A nanobody against a Knr4/Smi1-like protein from Desulfatibacillum

The target was a Knr4/Smi1-like domain-containing protein from Desulfatibacillum.

Target sequence: MTLKSRRVQTVEKELGIELHPQYVKYLDQYGYYCSGYVEVFGYTEKFIGIDGYPCIIFTTKRLKDTYHLGPNHLLIAHTEDSDYVAVLDNDTGEVFETDINGERTLVASSFDEWFAMVRKRGYI

Starting nanobody, numbered sequentially along the chain: QVQLVESGGGLVQAGGSLRLSCAASGFTFSRANTYWYRQAPGKEREWVAAISRFLGLTEYADSVKGRFTISRDNAKNTVYLQMNSLKPEDTAVYYCYVLGEDEYWGQGTQVTVSA

Predicted complex (target, then binder):
Amino acid sequence: MTLKSRRVQTVEKELGIELHPQYVKYLDQYGYYCSGYVEVFGYTEKFIGIDGYPCIIFTTKRLKDTYHLGPNHLLIAHTEDSDYVAVLDNDTGEVFETDINGERTLVASSFDEWFAMVRKRGYI
Amino acid sequence: QVQLVESGGGLVQAGGSLRLSCAASGFTFSRANTYWYRQAPGKEREWVAAISRFLGLTEYADSVKGRFTISRDNAKNTVYLQMNSLKPEDTAVYYCYVLGEDEYWGQGTQVTVSA
Repeated sequence: MTLKSRRVQTVEKELGIELHPQYVKYLDQYGYYCSGYVEVFGYTEKFIGIDGYPCIIFTTKRLKDTYHLGPNHLLIAHTEDSDYVAVLDNDTGEVFETDINGERTLVASSFDEWFAMVRKRGYI
Repeated sequence: QVQLVESGGGLVQAGGSLRLSCAASGFTFSRANTYWYRQAPGKEREWVAAISRFLGLTEYADSVKGRFTISRDNAKNTVYLQMNSLKPEDTAVYYCYVLGEDEYWGQGTQVTVSA
């Protein structure tokens, strides 16, 4: 990554992590994606001053202990089932689902695969 | 043609309560994150409360926690802000804002809290 957008710089600074390249691409292209039943958390300039959804900084910090997130995890979406959230592992690029018990299920081998899948099927 | 119409504002004494409503037409609240903002004279518009599109999870600015409650009634397609223990510093125009696939602002309702 030779150039980082203001969005990427802000998220990395606030979370204290380096974002996976596929999620960087997502932030640069969309900032925040919402269509029908598909909402993928992100960050745009519109979120300045808000401490809440759908900001990736909020979901990842506030819900870290609730969903037993590791230090390099991003909470990127709520699934259609309220018991589970979708999590990106920044180190591996894998996406898994987890609940408040910390039970993890791998659902995609990369963020790009996950993002394409949920947009095609029309739900998280 | 989406419209968001706030109502319920007015003049109230410190310590009093008001309930604001934001009614939507041409739009369904269950499909968007909804926020209350406020703007006092000469100040920047500031976020007050939020309710999420999915589970209706709520968040509040520190200045209103414990005093204000945001809620949503999907059957009436209306979002509320219950404001208790009002203070003169709560005086502002209150705006409803939605963010989902699209974004919309309401026109605002005045709340004035007298000492």

Every structure and effect reported here comes from a computational prediction rather than a measurement.

Step 1. N33H, in CDR1, was predicted to improve binding. The asparagine had made a hydrogen bond to target E39. Histidine kept that bond and also packed against E39, Y53 and P54 of the target. An imidazole offers both a polar edge and a flat face, so it probably gained by filling more of the site while still satisfying the carboxylate. This design became the baseline.

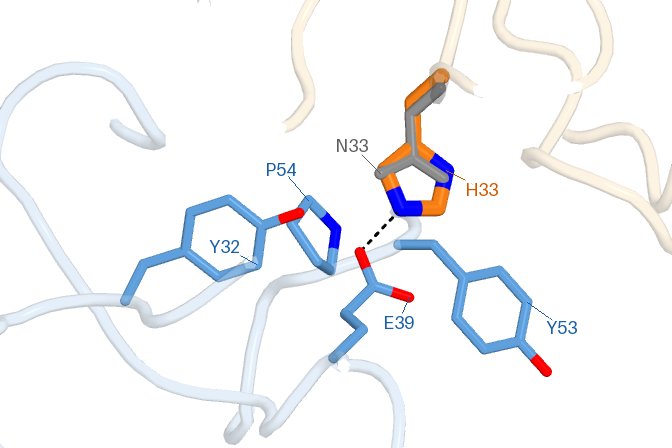
N33H beside target Y32, E39, Y53 and P54, with the old side chain in gray, the new one in orange and target residues in blue. Throughout, dashed lines are the polar contacts of just the one model drawn; a bond that most other predictions lack is treated as absent in the text.

Step 2. G100K, in CDR3, ranked far lower than the baseline. The glycine had only grazed target Y32 and C34, and with lysine in its place the complex could not be modelled with confidence. There may be no room for a long charged side chain here, or the loop may need a backbone conformation that glycine adopts more easily. The glycine stayed.

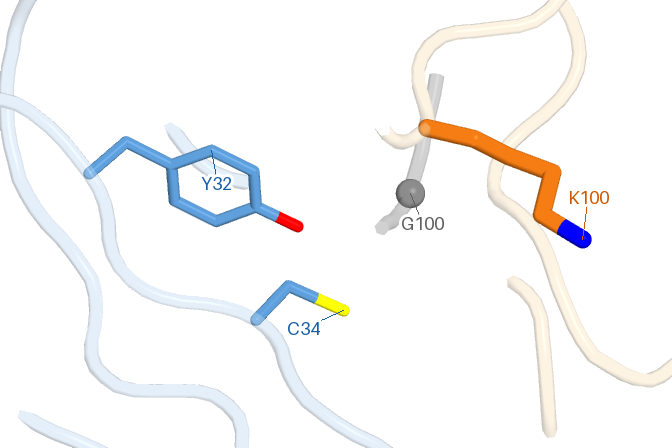
G100K near target Y32 and C34, with the variant laid onto the earlier design's pose.

Step 3. The CDR2 mutation L55K was predicted to impair binding severely. In the baseline, the leucine lay against target H78, whereas the lysine formed a salt bridge with target D83. Its neighbor in the binder, F54, left target Y37 for F41, Y53 and H78. Binder R53 also lost its hydrogen bond to the backbone of target G36, and binder H33 stopped packing on target E39. The new ion pair apparently could not pay for this rearrangement, and the mutation was dropped.

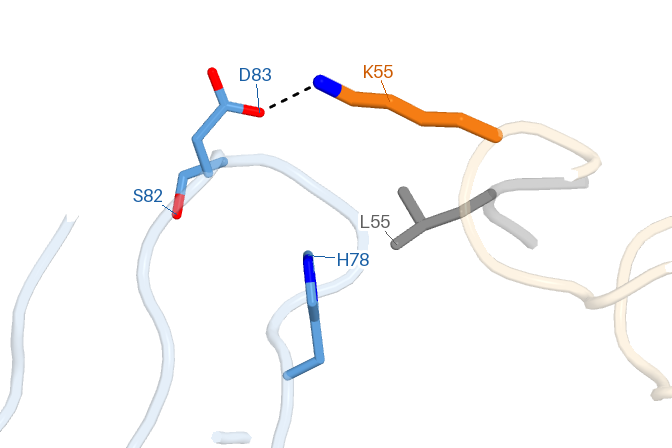
L55K with target H78, S82 and D83.

Step 4. With H33R, the design ranked much lower. The histidine's contacts with target E39, Y53 and P54 gave way to packing and a hydrogen bond between the arginine and target H78, and the nanobody took up a different pose. Arginine might seem a natural partner for E39, but it was probably too long for a site that accommodated asparagine and histidine. H33 was retained.

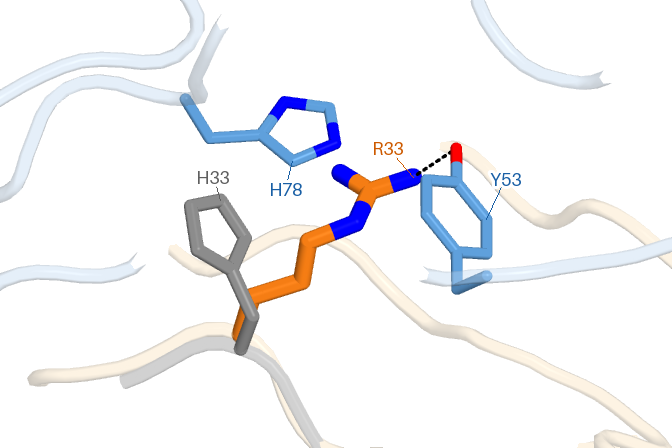
H33R with target Y53 and H78, the old binder laid onto the new pose.

Step 5. L55V also fell far below the baseline in the ranking. Unlike leucine, which reached target H78, valine made no consistent contact with the target. It is still hydrophobic, but it is shorter and branches closer to the backbone. Taken with the lysine result, this suggested that the position needs both nonpolar character and enough reach, and leucine remained.

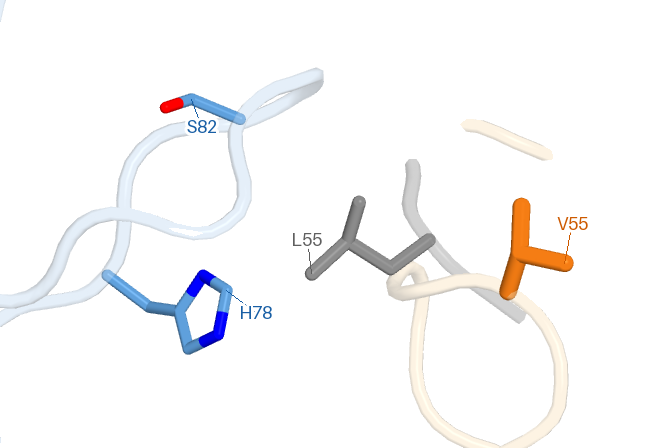
L55V with target H78 and S82.

Step 6. L99F, in CDR3, brought a large predicted loss of binding. The leucine had nestled among target Y32, F47 and P54, while the phenylalanine variant had no reliable docked arrangement. An aromatic ring is a reasonable chemical match for such neighbors, so the likelier problem was its size and rigid, flat shape. The baseline was unchanged.

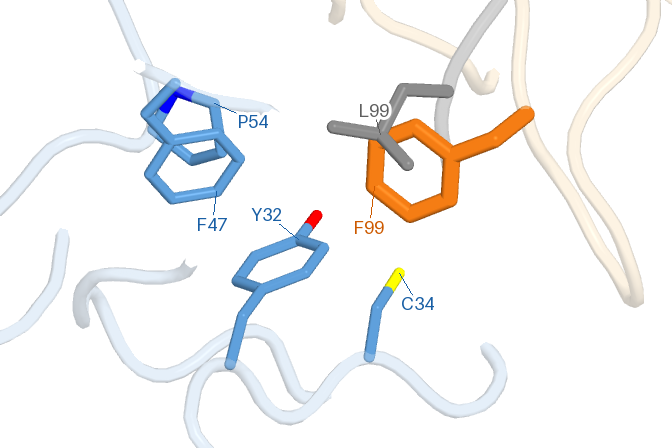
L99F among target Y32, C34, F47 and P54, with the variant laid onto the earlier design's pose.

Step 7. R31W, in CDR1, ranked higher. The arginine had made only glancing contact with target Y37, but tryptophan packed against both G36 and Y37 in that target loop. Glycine leaves its backbone exposed and tyrosine offers an aromatic surface, so a broad indole plausibly covered this patch better than a flexible, charged chain could. The new baseline carried N33H+R31W.

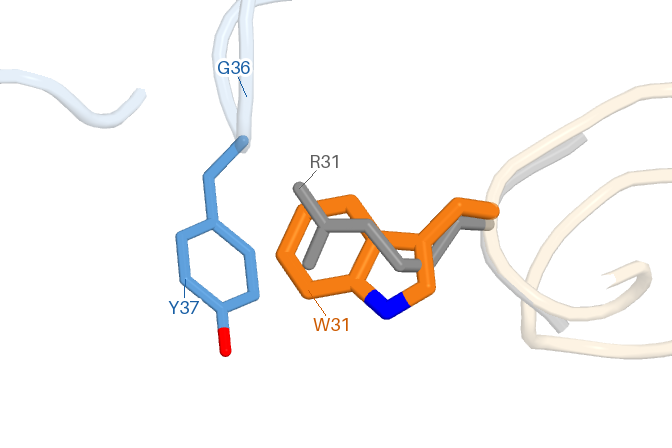
R31W beside target G36 and Y37.

Step 8. R53K, in CDR2, was predicted to weaken binding substantially. The arginine had donated a hydrogen bond to the backbone of target G36. Lysine instead lay against target E39 and formed a salt bridge with it, while binder E101 lost its packing on target C34. Since the positive charge was preserved, the reach and hydrogen-bonding geometry of the guanidinium group were probably what mattered. The arginine was kept.

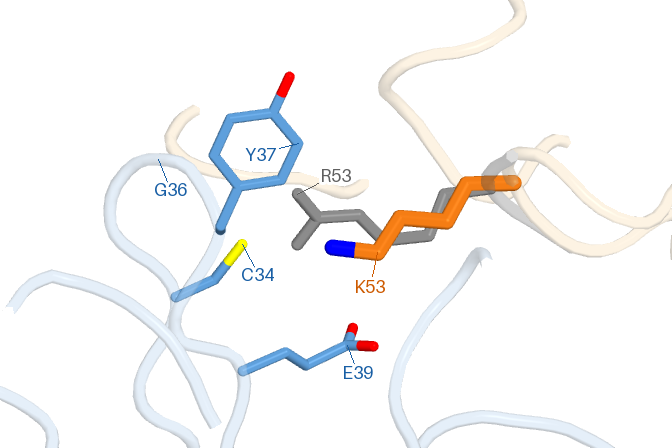
R53K with target C34, G36, Y37 and E39.

Step 9. The CDR3 mutation E101L ranked far lower. The glutamate had packed along target C34 and S35, in a strand, whereas leucine hardly reached C34 and lost S35. Although the glutamate had no salt bridge to the target, its longer, polar-tipped side chain seems to have followed this surface better than a branched hydrocarbon. The mutation was not carried forward.

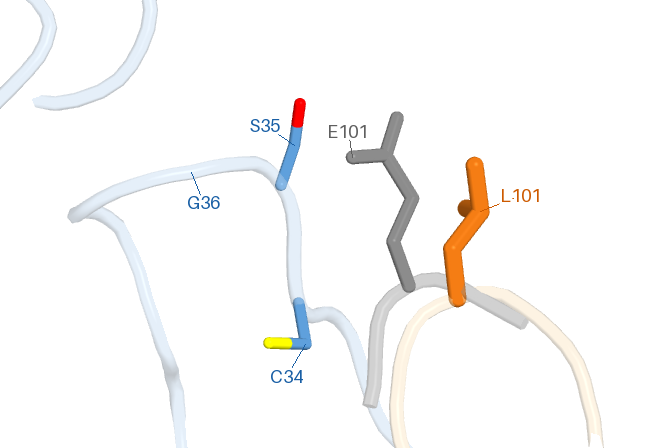
E101L with target C34, S35 and G36.

Step 10. E101D was likewise predicted to impair binding by a wide margin. Aspartate gave up the packing on target C34 and S35 and made a hydrogen bond to the backbone of target G36, and the pose shifted. Charge alone was therefore not enough. Both replacements at this position were shorter than glutamate and both lost its packing, which pointed to length as a shared cause. E101 stayed.

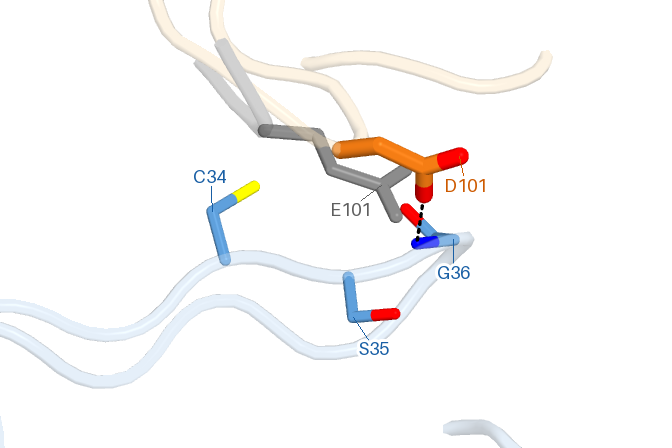
E101D with target C34, S35 and G36.

Step 11. L99T sent the design far down the ranking. The model could no longer place the nanobody confidently, so there were no new contacts to compare with those of leucine on target Y32, F47 and P54. Threonine is smaller and partly polar, and would be expected to underfill this hydrophobic site. With phenylalanine also disfavored, the fit appeared sensitive in both directions, and leucine was retained.

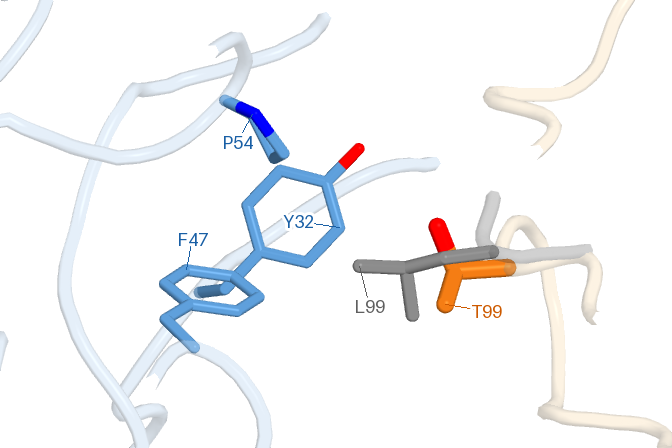
L99T near target Y32, F47 and P54, with the variant laid onto the earlier design's pose.

Step 12. Reversing a CDR2 charge with E59K caused a steep drop in predicted binding. The glutamate had packed on target F58 and formed a salt bridge with target R62, both helical residues. Lysine kept the F58 contact, and it added packing and a salt bridge with target D51, but it also put a positive charge close to R62. Exchanging attraction for repulsion there probably outweighed the new pairing. The baseline kept its glutamate.

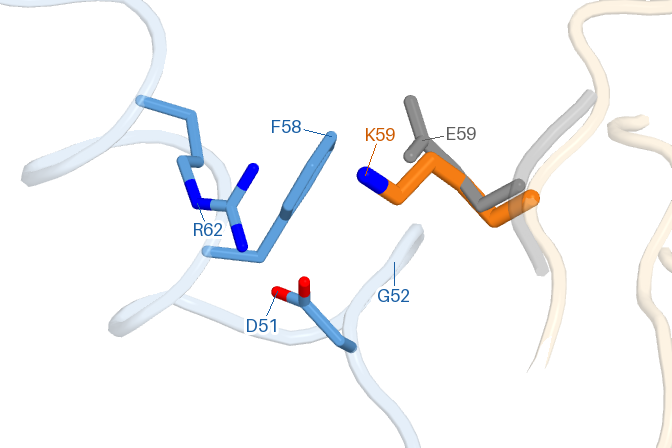
E59K with target D51, G52, F58 and R62.

Step 13. E103G, in CDR3, ranked much lower. The glutamate had rested against target K46 and formed a salt bridge with it, and the glycine variant yielded no dependable pose. Glycine removes the charge and the packing surface together and also loosens the backbone, so any of these could have contributed. It was discarded.

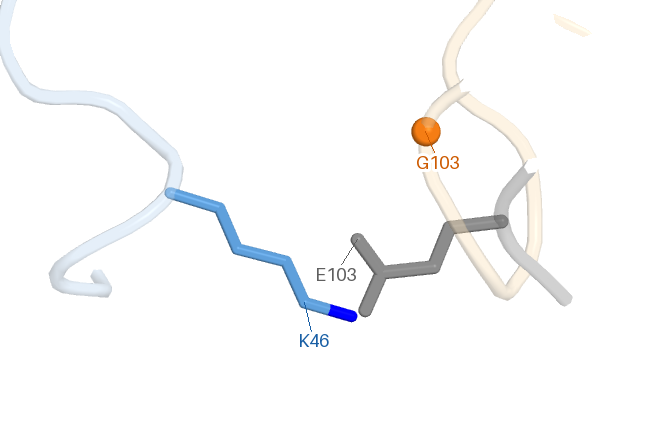
E103G beside target K46.

Step 14. L99Y was predicted to be strongly detrimental to binding. As with the other replacements for this leucine, no trustworthy complex emerged. Tyrosine brings the bulk of phenylalanine plus a hydroxyl to the space between target Y32, F47 and P54. The results with both aromatics and threonine were consistent with a site that prefers a medium-sized aliphatic side chain, and L99 stayed.

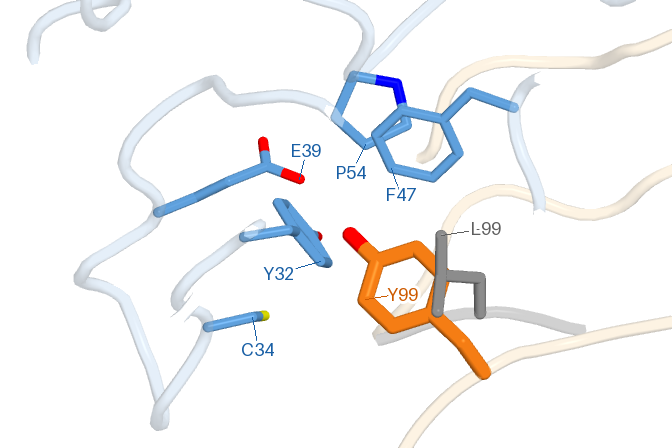
L99Y among target Y32, C34, E39, F47 and P54, with the variant laid onto the earlier design's pose.

Step 15. E103D was predicted to strengthen binding. Aspartate preserved both the packing and the salt bridge with target K46, and over in CDR2, binder F54 gained a contact with target E80. The shorter acid may hold the same ion pair with less flexibility, though the contacts did not clearly explain the gain. Alongside the glycine result, it supported the value of a carboxylate here. The baseline became N33H+R31W+E103D.

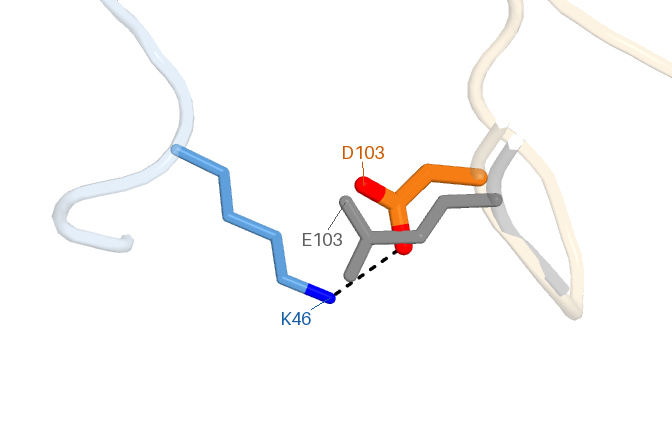
E103D beside target K46.

Step 16. Y35F, in CDR1, ranked lower. Phenylalanine still packed on target I50 but lacked the hydroxyl through which the tyrosine had hydrogen-bonded to the backbone of target Y53. Binder E59 picked up contacts with target D51 and G52, which evidently did not compensate. Because the ring and its packing were preserved, the lost hydrogen bond was the most likely cause. The tyrosine was kept.

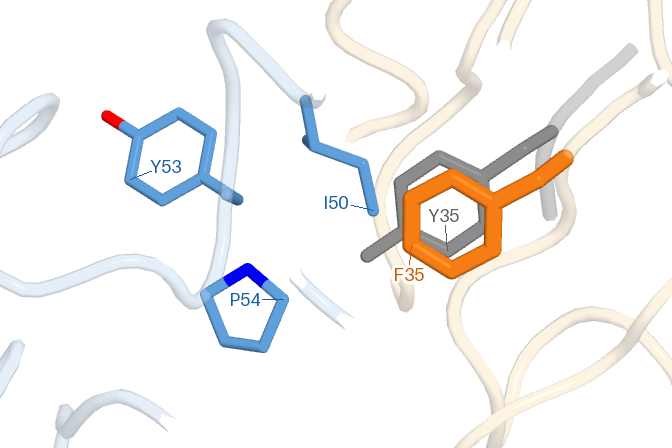
Y35F with target I50, Y53 and P54.

Step 17. R53Y was predicted to impair binding greatly. Where the binder's arginine had bonded to the backbone of target G36, tyrosine left the whole pose uncertain. Its hydroxyl can donate a hydrogen bond, but the stiff ring probably could not put it in the same place. Neither lysine nor tyrosine had stood in for the guanidinium group, and the baseline retained arginine.

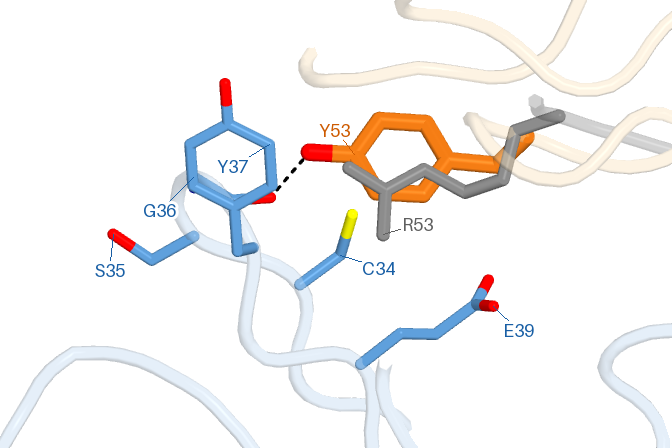
R53Y near target C34, S35, G36, Y37 and E39, with the variant's side chain in place of the arginine.

The best design overall was N33H+R31W+E103D. It ranked far higher than the starting nanobody, and its interface was predicted with confidence.

Final sequence: QVQLVESGGGLVQAGGSLRLSCAASGFTFSWAHTYWYRQAPGKEREWVAAISRFLGLTEYADSVKGRFTISRDNAKNTVYLQMNSLKPEDTAVYYCYVLGEDDYWGQGTQVTVSA

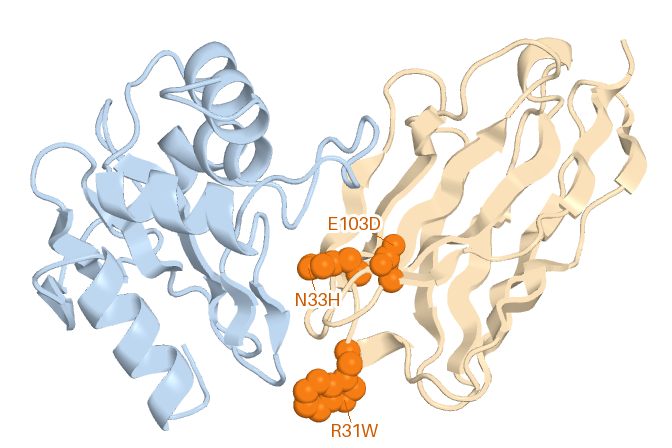
The final complex, with the target in pale blue, the binder in pale orange and the side chains that differ from the start as orange spheres.

For this target, the predictions favor closely fitted nonpolar and ring side chains. Binder position 99 suits leucine against target Y32, F47 and P54, and position 33 suits histidine, which bonds to target E39 while packing on Y53 and P54. Tryptophan at binder position 31 covers target G36 and Y37, and leucine is preferred at position 55, which ended up against target E80. Binder Y37 and W47 on the target's I48 to D51 loop, S52 and L57 on target Y53, and F54 on target Y37 and E80 completed the modelled interface, but none was mutated.

The favored polar groups are just as specific. Binder R53 and Y35 supply hydrogen bonds to the target backbone at G36 and Y53, respectively. The binder does best with glutamate at 59 facing target R62, aspartate at 103 facing target K46, and glutamate at 101 lying along target C34 and S35, with glycine kept at 100.

The predictions argue against aromatics or threonine at binder position 99, long basic side chains at 33 or 100, shorter ones at 55 or 101, and loss of the acid at 103 or the hydroxyl at 35. They also warn against trading an existing contact for a fresh salt bridge, since lysines at 53, 55 and 59 each found an acidic partner on the target and each ranked far lower.